# Reading a nanobody interface on a DUF1127 protein

The target was a DUF1127 domain-containing protein from Roseobacteraceae, possibly just one domain of it.

Target sequence: MAHALSNTSIGFGPNSSVSKLVTAFKTARARRAIFAQTYSELASLNDRELADIGVARSNIRAIAKKHAESAL

Starting nanobody: EVQLQASGGGFVQPGGSLRLSCAASGAEFFLYTLGWFRQAPGKEREFVSAIEPLRSGKHYYADSVKGRFTISRDNSKNTVYLQMNSLRAEDTATYYCAWTYAGLDPREPQYWGQGTQVTVSS

Here is the predicted structure of the unmutated complex.
């Protein structure tokens, strides 16, 4: 399947296979950014700060992963 | 999802102050960047301020409000605040609080709450 606007690349319609791949790639990149920032935020807290929000230091990575994976 | 309720708007004279509050409900409020936007009649909604979650609370301000507005958050109350000092007529707008995921652009939030009206007039 190949067609696009007369003067552009194949597959640039809003529901095209290329458009879906670009959206998936952007979403994956956004989720990586969310994970990295969330992990950094939690990891920077001392033990008292973690206790104040009910988070165990051993769970920081799992919390950040779950949060990022459920995003978007 | 996190739900947002803005309050604290009102009438104030130029040079006056107001403090807006935004109460959040939903899971893990402490993981989100929270912010404020405003929209004056006939204008586009514009960014005002944002605060990152948890660590040192990195703050962002639109140039038009720097030095006059202060954003803060209280994670124990699931609330973000906007202290607005030295108010001017051009600050008149409906103010909305918003959230985005940490790590994403705070100027492009995923959700806006209900707005609260701020009117600065003699």
């Amino acid at each position: 399947m190949a067609h696009a606007l007369s003067n552009t690349s194949i597959g640039f319609g809003p529901n095209s296979s290329v458009s879906k791949l670009v959206t998936a790639f952007k979403t994956a990149r956004a989720r990586r950014a969310i994970f990295a920032q969330t992990y950094s935020e939690l990891a920077s807290l001392n033990d008292r700060e973690l206790a104040d929000i009910g988070v165990a230091r051993s769970n920081i990575r799992a919390i950040a992963k779950k949060h990022a994976e459920s995003a978007l | 999802e996190v739900q947002l309720q803005a309050s604290g708007g009102g009438f104030v004279q130029p040079g006056g102050s107001l403090r807006l509050s935004c109460a959040a409900s939903g899971a893990e409020f402490f993981l989100y960047t929270l912010g404020w936007f405003r929209q004056a009649p006939g204008k586009e909604r514009e960014f005002v301020s944002a605060i990152e979650p948890l660590r040192s609370g990195k703050h962002y301000y639109a140039d038009s409000v720097k030095g006059r507005f202060t954003i803060s958050r209280d994670n124990s109350k699931n609330t973000v605040y906007l202290q607005m000092n030295s108010l001017r007529a051009e600050d008149t707008a409906t103010y909305y609080c918003a959230w985005t995921y940490a790590g994403l652009d705070p100027r492009e939030p995923q959700y806006w709450g209900q707005g609260t009206q701020v009117t600065v007039s003699s």

The site was mostly helical. It combined the target's hydrophobic Ile34, Leu42, Leu45, Ile53, Val55 and Leu72 with polar residues, including Glu41, Glu49 and His67. The nanobody met it with all three binding loops, CDR1 to CDR3. Numbering ran sequentially along each chain, without an antibody scheme.

All structures and binding effects here came from computation, not measurement. Each step mutated the parent, the best nanobody so far, and mutations were carried forward only when predicted binding improved.

## Step 1

Tyr32 to Val, Leu54 to Gly and Arg55 to Lys were together predicted to be tolerated, leaving affinity about level. Positions 32 and 54 lost their packing, against target His67 and the patch around target Leu42 respectively. Lys55 traded arginine's hydrogen bonds to target Ser40 and Glu41 for one to Ser44 and a salt bridge with Glu49. Gains and losses may have cancelled.

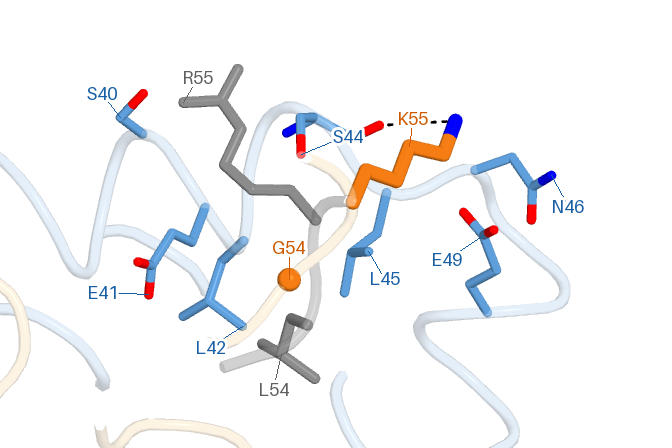
Arg55 to Lys and Leu54 to Gly near target Glu41, Ser44 and Glu49, with old side chains gray, new ones orange and target residues blue. Dashes in these pictures mark polar contacts in a single prediction; the discussion ignores those that don't recur across predictions.

## Step 2

Tyr32 to Arg alone had a negative predicted effect. In CDR1, tyrosine had rested against target His67, which arginine only grazed. Binder Glu28 gained a hydrogen bond to that histidine, but binder Arg55 lost its backbone bond to target Glu41. The lost ring packing plausibly contributed.

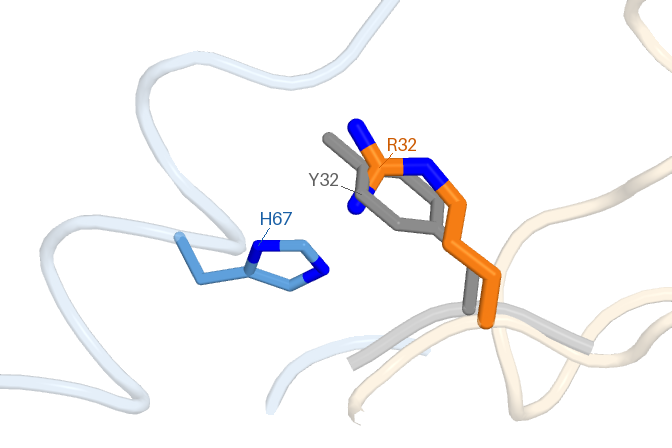
Tyr32 to Arg beside target His67.

## Step 3

Pro53 to Phe, Leu54 to Ile and Leu104 to Phe gave a poorer predicted binder. Phe53 added contact with target Leu42, but Ile54 kept only target Leu45 from leucine's broad footprint. Phe104 lost target Ala30 and Ile34. Every replacement was hydrophobic, suggesting that shape mattered too.

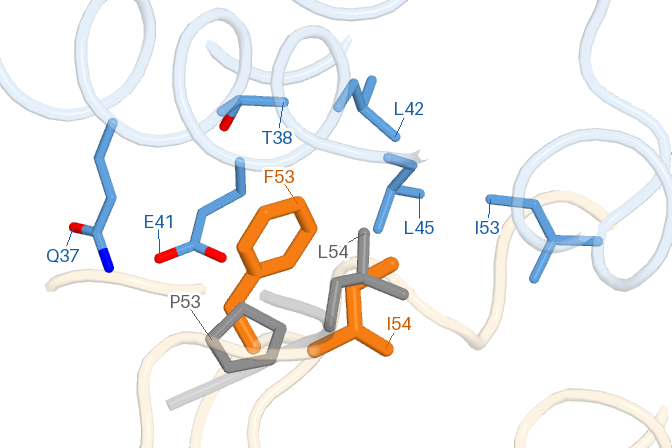
Leu54 to Ile and Pro53 to Phe near target Glu41, Leu42 and Leu45.

## Step 4

With Tyr32 to Arg, Arg55 to Lys and Ala102 to Leu, predicted affinity increased, and this variant became the parent. In CDR2, Lys55 left target Ser40 and Glu41 to lie along Leu45 and pair its positive charge with Glu49. In CDR3, position 102 exchanged packing on target Gln37 for a backbone hydrogen bond to His67, while Tyr101 and Leu104 reached target Ser70 and Ala71 respectively.

Arg32 again scarcely met the target. Since it had been unfavorable alone, the benefit probably involved the other mutations, although neither was isolated.

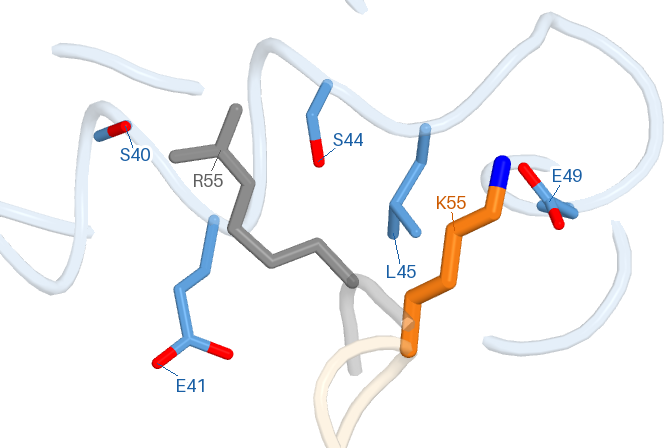
Arg55 to Lys among target Ser40, Glu41, Ser44, Leu45 and Glu49.

## Step 5

Leu31 to Ile, Leu54 to Met and Ser56 to Asn were predicted to be severely damaging. In the parent, Leu31 had leaned on target His67, Leu54 had covered target Glu41 and Leu42, and Ser56 had hydrogen-bonded to Glu41. No reliable binding arrangement emerged, so the new contacts could not be read.

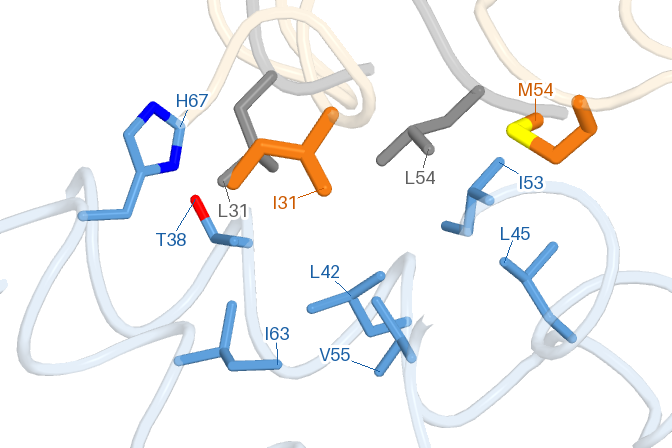
Leu31 to Ile and Leu54 to Met near target Leu42, Leu45 and His67.

## Step 6

After Glu28 to Arg, Glu52 to Lys and Tyr101 to Asn, predicted affinity decreased sharply, and the nanobody's placement became uncertain. Reversing binder Glu52's charge could have relieved repulsion from target Glu41. However, Arg28 put a positive charge near target Lys66, and Asn101 lacked the ring that had covered target His67, Ser70 and Ala71.

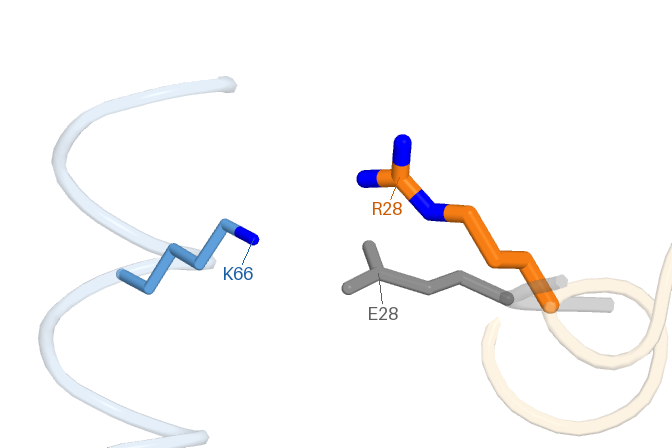
Glu28 to Arg beside target Lys66, laid onto the parent's pose.

## Step 7

Glu52 to Gln was predicted to be tolerated, with no clear gain, so the parent stayed. The neutral amide removed the like-charge pairing with target Glu41 and lightly brushed target Gln37. Binder Lys55 gained a hydrogen bond to target Ser44's backbone, while binder Leu104 lost target Leu72. The repulsion apparently cost little.

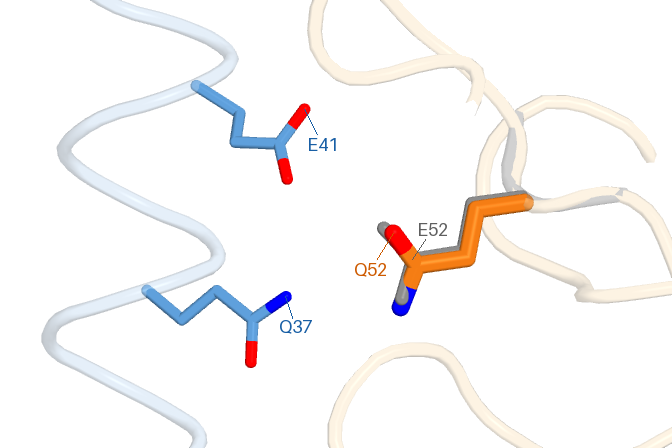
Glu52 to Gln near target Gln37 and Glu41.

## Step 8

The predicted effect of Glu28 to Gln, Leu54 to Glu and Tyr101 to Phe was strongly negative, with no dependable model of the complex. Position 28 had been peripheral, and Phe101 retained an aromatic ring. Glu54 was a plausible culprit, bringing negative charge where leucine had lain against target Glu41 and Leu42.

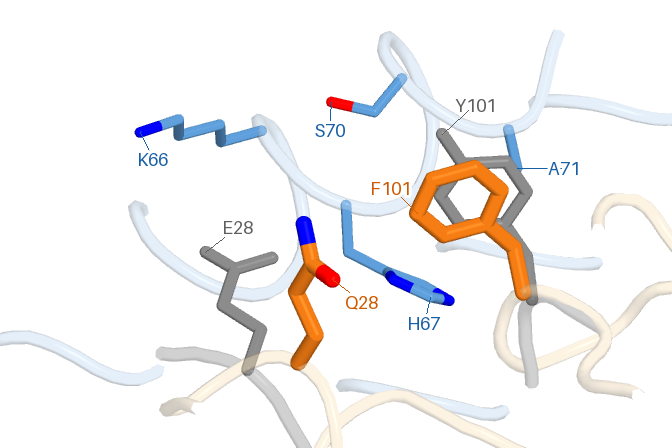
Tyr101 to Phe and Glu28 to Gln near target Lys66, His67 and Ala71, laid onto the parent's pose.

## Step 9

Phe30 to Leu, Gly103 to Ser and Leu104 to Asn produced a much poorer predicted binder, which could not be placed reliably. Phe30 had covered target Leu42, Ile53 and Val55, and Leu104 had covered target Ile34, Ala71 and Leu72. Shrinking one and making the other polar may have weakened both hydrophobic patches, though Ser103 could also have contributed.

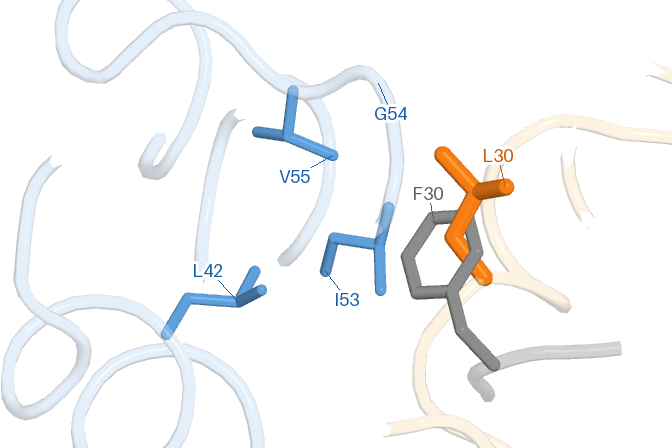
Phe30 to Leu near target Leu42, Ile53 and Val55.

## Step 10

Predicted affinity decreased steeply with Glu52 to Asp, Leu54 to Tyr and Ser56 to Asn. Asp52 made no lasting contact, Tyr54 kept target Glu41 but lost Leu42, and Asn56 gave up serine's hydrogen bond to Glu41. Binder Lys55 also slipped off target Leu45, suggesting a generally looser CDR2.

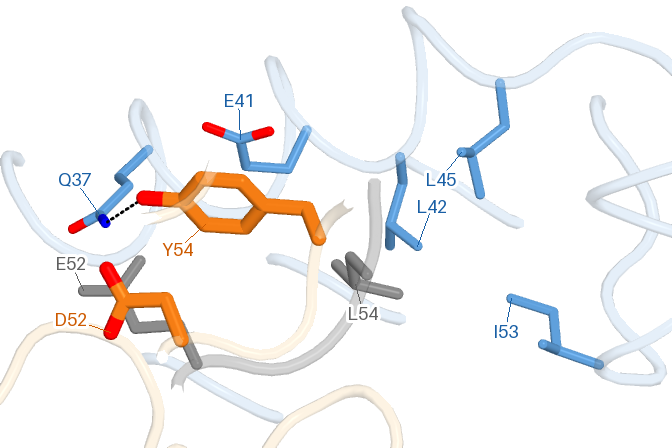
Leu54 to Tyr and Glu52 to Asp near target Gln37, Glu41 and Leu42.

## Step 11

Pro53 to Ile, Tyr101 to Gly and Leu104 to Ile were predicted to be highly damaging. Position 53 lost its faint contact with target Glu41. Without a side chain, Gly101 hardly reached target His67, and Ile104 kept target Ala71 but lost Ile34 and Leu72. New packing by binder Leu102 on target Thr38 and Glu41 apparently could not compensate.

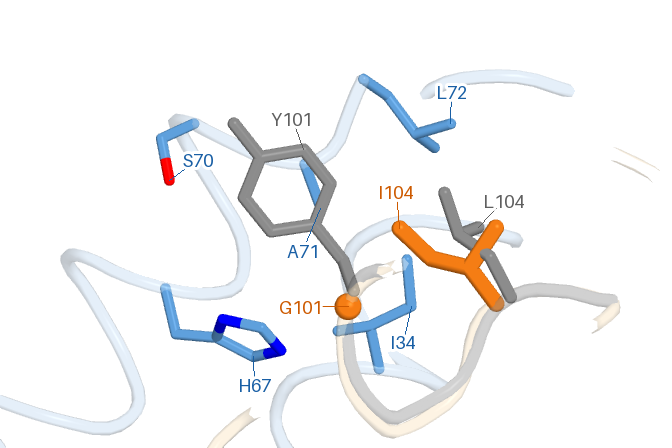
Leu104 to Ile and Tyr101 to Gly near target Ile34, His67, Ala71 and Leu72.

## Step 12

Leu54 to Asn, Leu102 to Tyr and Gly103 to Tyr had a large negative predicted effect, and no trustworthy complex resulted. Asn54 put a polar group where leucine had met target Leu42. The two bulky rings may also have crowded CDR3, whose backbone had bonded to target His67.

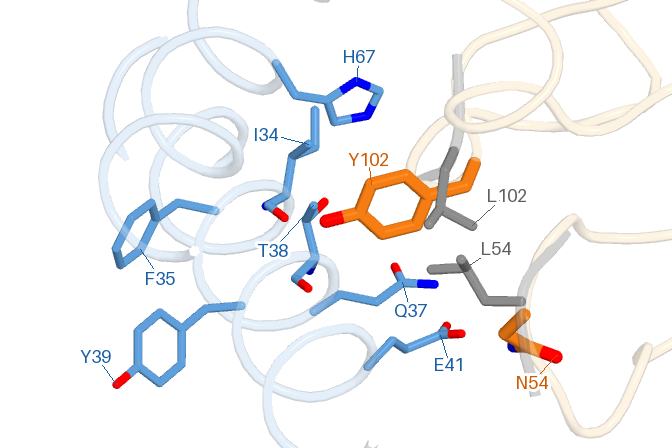
Leu102 to Tyr and Leu54 to Asn near target Thr38, Glu41 and His67, laid onto the parent's pose.

## Step 13

Leu102 to Pro alone decreased predicted affinity greatly. Proline touched target Gln37, but the backbone hydrogen bond to target His67 vanished. Despite some gains elsewhere, binder Phe30, Tyr101 and Leu104 lost target Val55, Ser70 and Ala71 respectively. Proline restricts the backbone and lacks an amide hydrogen, so it may have reseated the loop.

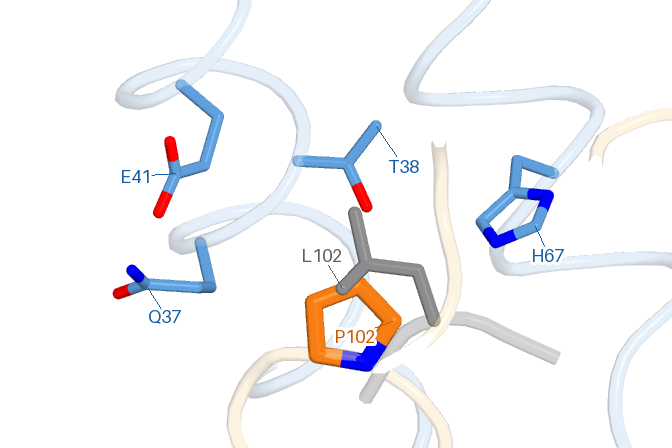
Leu102 to Pro near target Gln37, Thr38 and His67.

## Step 14

Lys55 to Gly, Tyr101 to Met and Leu104 to Phe made a far poorer predicted binder, with an unresolved binding position. Glycine could not sustain the salt bridge to target Glu49, and both CDR3 side chains that had met target Ala71 changed shape. Their separate costs remained unknown.

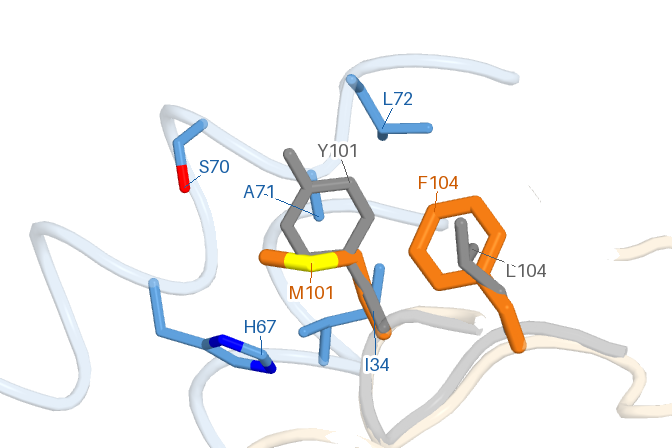
Leu104 to Phe and Tyr101 to Met near target Ile34, His67 and Ala71.

## Step 15

For Leu31 to Ala, Glu52 to Gln and Leu54 to Ile, the predicted effect was heavily negative, leaving no credible arrangement. Gln52 alone had been tolerated. Suspicion therefore fell on the binder leucines, which had contacted target His67 from CDR1 and target Glu41 and Leu42 from CDR2.

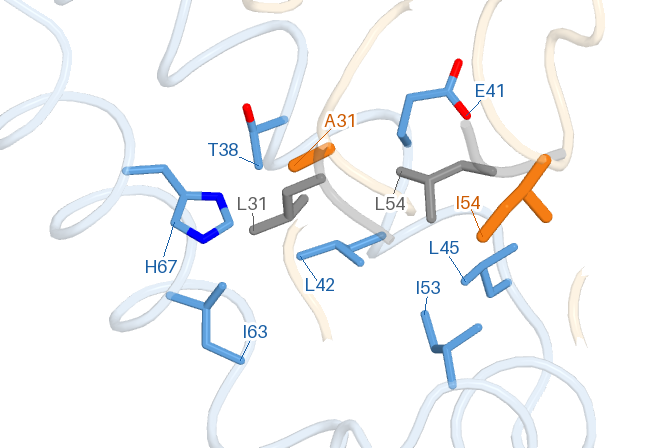
Leu54 to Ile and Leu31 to Ala near target Glu41, Leu42 and His67.

## Step 16

Leu102 to Asn was predicted to be very damaging, and the complex could not be modelled with confidence. Unlike proline, asparagine could in principle have kept the backbone bond to target His67. Leucine's nonpolar side chain therefore probably mattered too, although the parent's contacts did not show how.

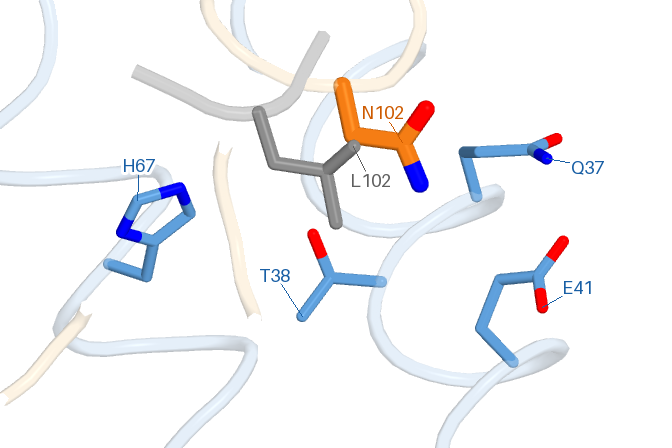
Leu102 to Asn near target Gln37, Thr38, Glu41 and His67.

## Step 17

Phe29 to Val was predicted to be advantageous, and this variant became the parent. Neither side chain made lasting contact with the target. Elsewhere, binder Leu31 gained packing on target Thr38, and binder Lys55 and Ser56 gained backbone-mediated hydrogen bonds to target Ser44 and Glu41 respectively. The smaller CDR1 residue may have helped indirectly, by letting the loops settle.

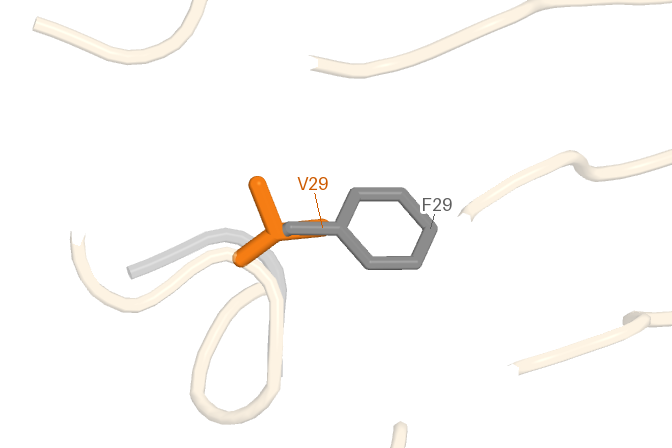
Phe29 to Val, with no target residue close enough to be drawn.

## Step 18

With Glu28 to Arg, Phe30 to Val and Leu102 to Tyr, predicted affinity decreased drastically, and no convincing placement was found. Valine was probably too short to replace a ring spanning target Leu42, Ile53, Val55 and Ile63. Arg28 near target Lys66 and the bulkier Tyr102 near target Gln37 could also have contributed.

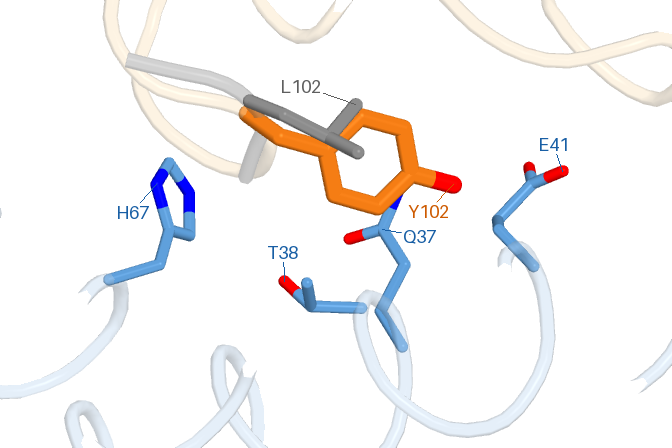
Leu102 to Tyr near target Gln37, Thr38 and His67, laid onto the parent's pose.

## Step 19

Gly103 to Glu alone had a strongly negative predicted effect, with no reliable complex. Glycine had only skimmed target Ile34 and Gln37. Like the earlier serine and tyrosine, glutamate may have needed more room or disfavored a backbone shape that glycine allowed.

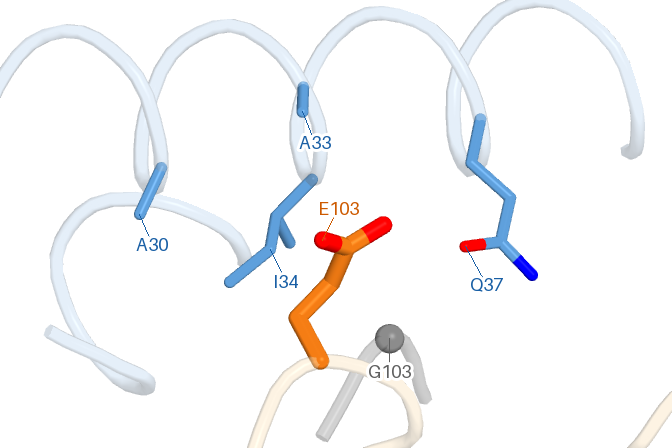
Gly103 to Glu near target Ala30, Ile34 and Gln37, laid onto the parent's pose.

## What the predictions favored

The best design came from step 17 and carried Phe29 to Val, Tyr32 to Arg, Arg55 to Lys and Ala102 to Leu. It was a far better predicted binder than the start, with a confidently modelled interface.

Final nanobody: EVQLQASGGGFVQPGGSLRLSCAASGAEVFLRTLGWFRQAPGKEREFVSAIEPLKSGKHYYADSVKGRFTISRDNSKNTVYLQMNSLRAEDTATYYCAWTYLGLDPREPQYWGQGTQVTVSS

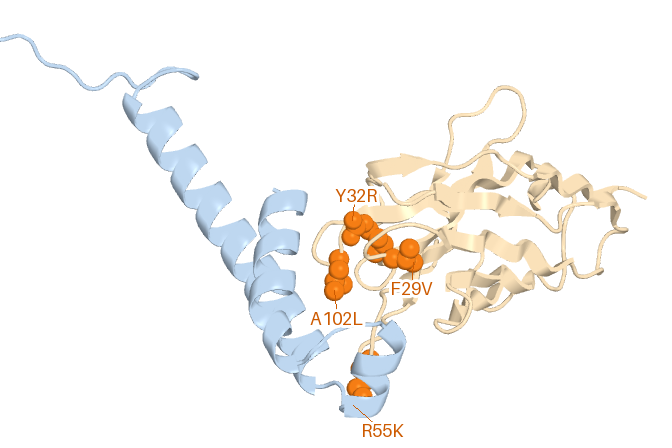
The whole final complex, with the target pale blue, the binder pale orange and side chains that differ from the start as orange spheres.

The predictions favored broad hydrophobic coverage: an aromatic Phe30 over target Leu42, Ile53, Val55 and Ile63, Tyr101 over target His67, Ser70 and Ala71, and leucines at binder positions 31, 54 and 104. Polar contacts came from the positive Lys55 at target Glu49 and the small hydroxyl of Ser56 at target Glu41. These positions were changed only in combinations, so their individual importance remained inferred.

Single mutations gave firmer evidence, favoring Leu102, with its backbone bond to target His67, Gly103 beside it, and the smaller Val29. Neutralizing binder Glu52 brought no clear gain. The predictions argued against proline or asparagine at 102, a side chain at 103 and, less directly, shrinking or reshaping the hydrophobic residues that carried the interface.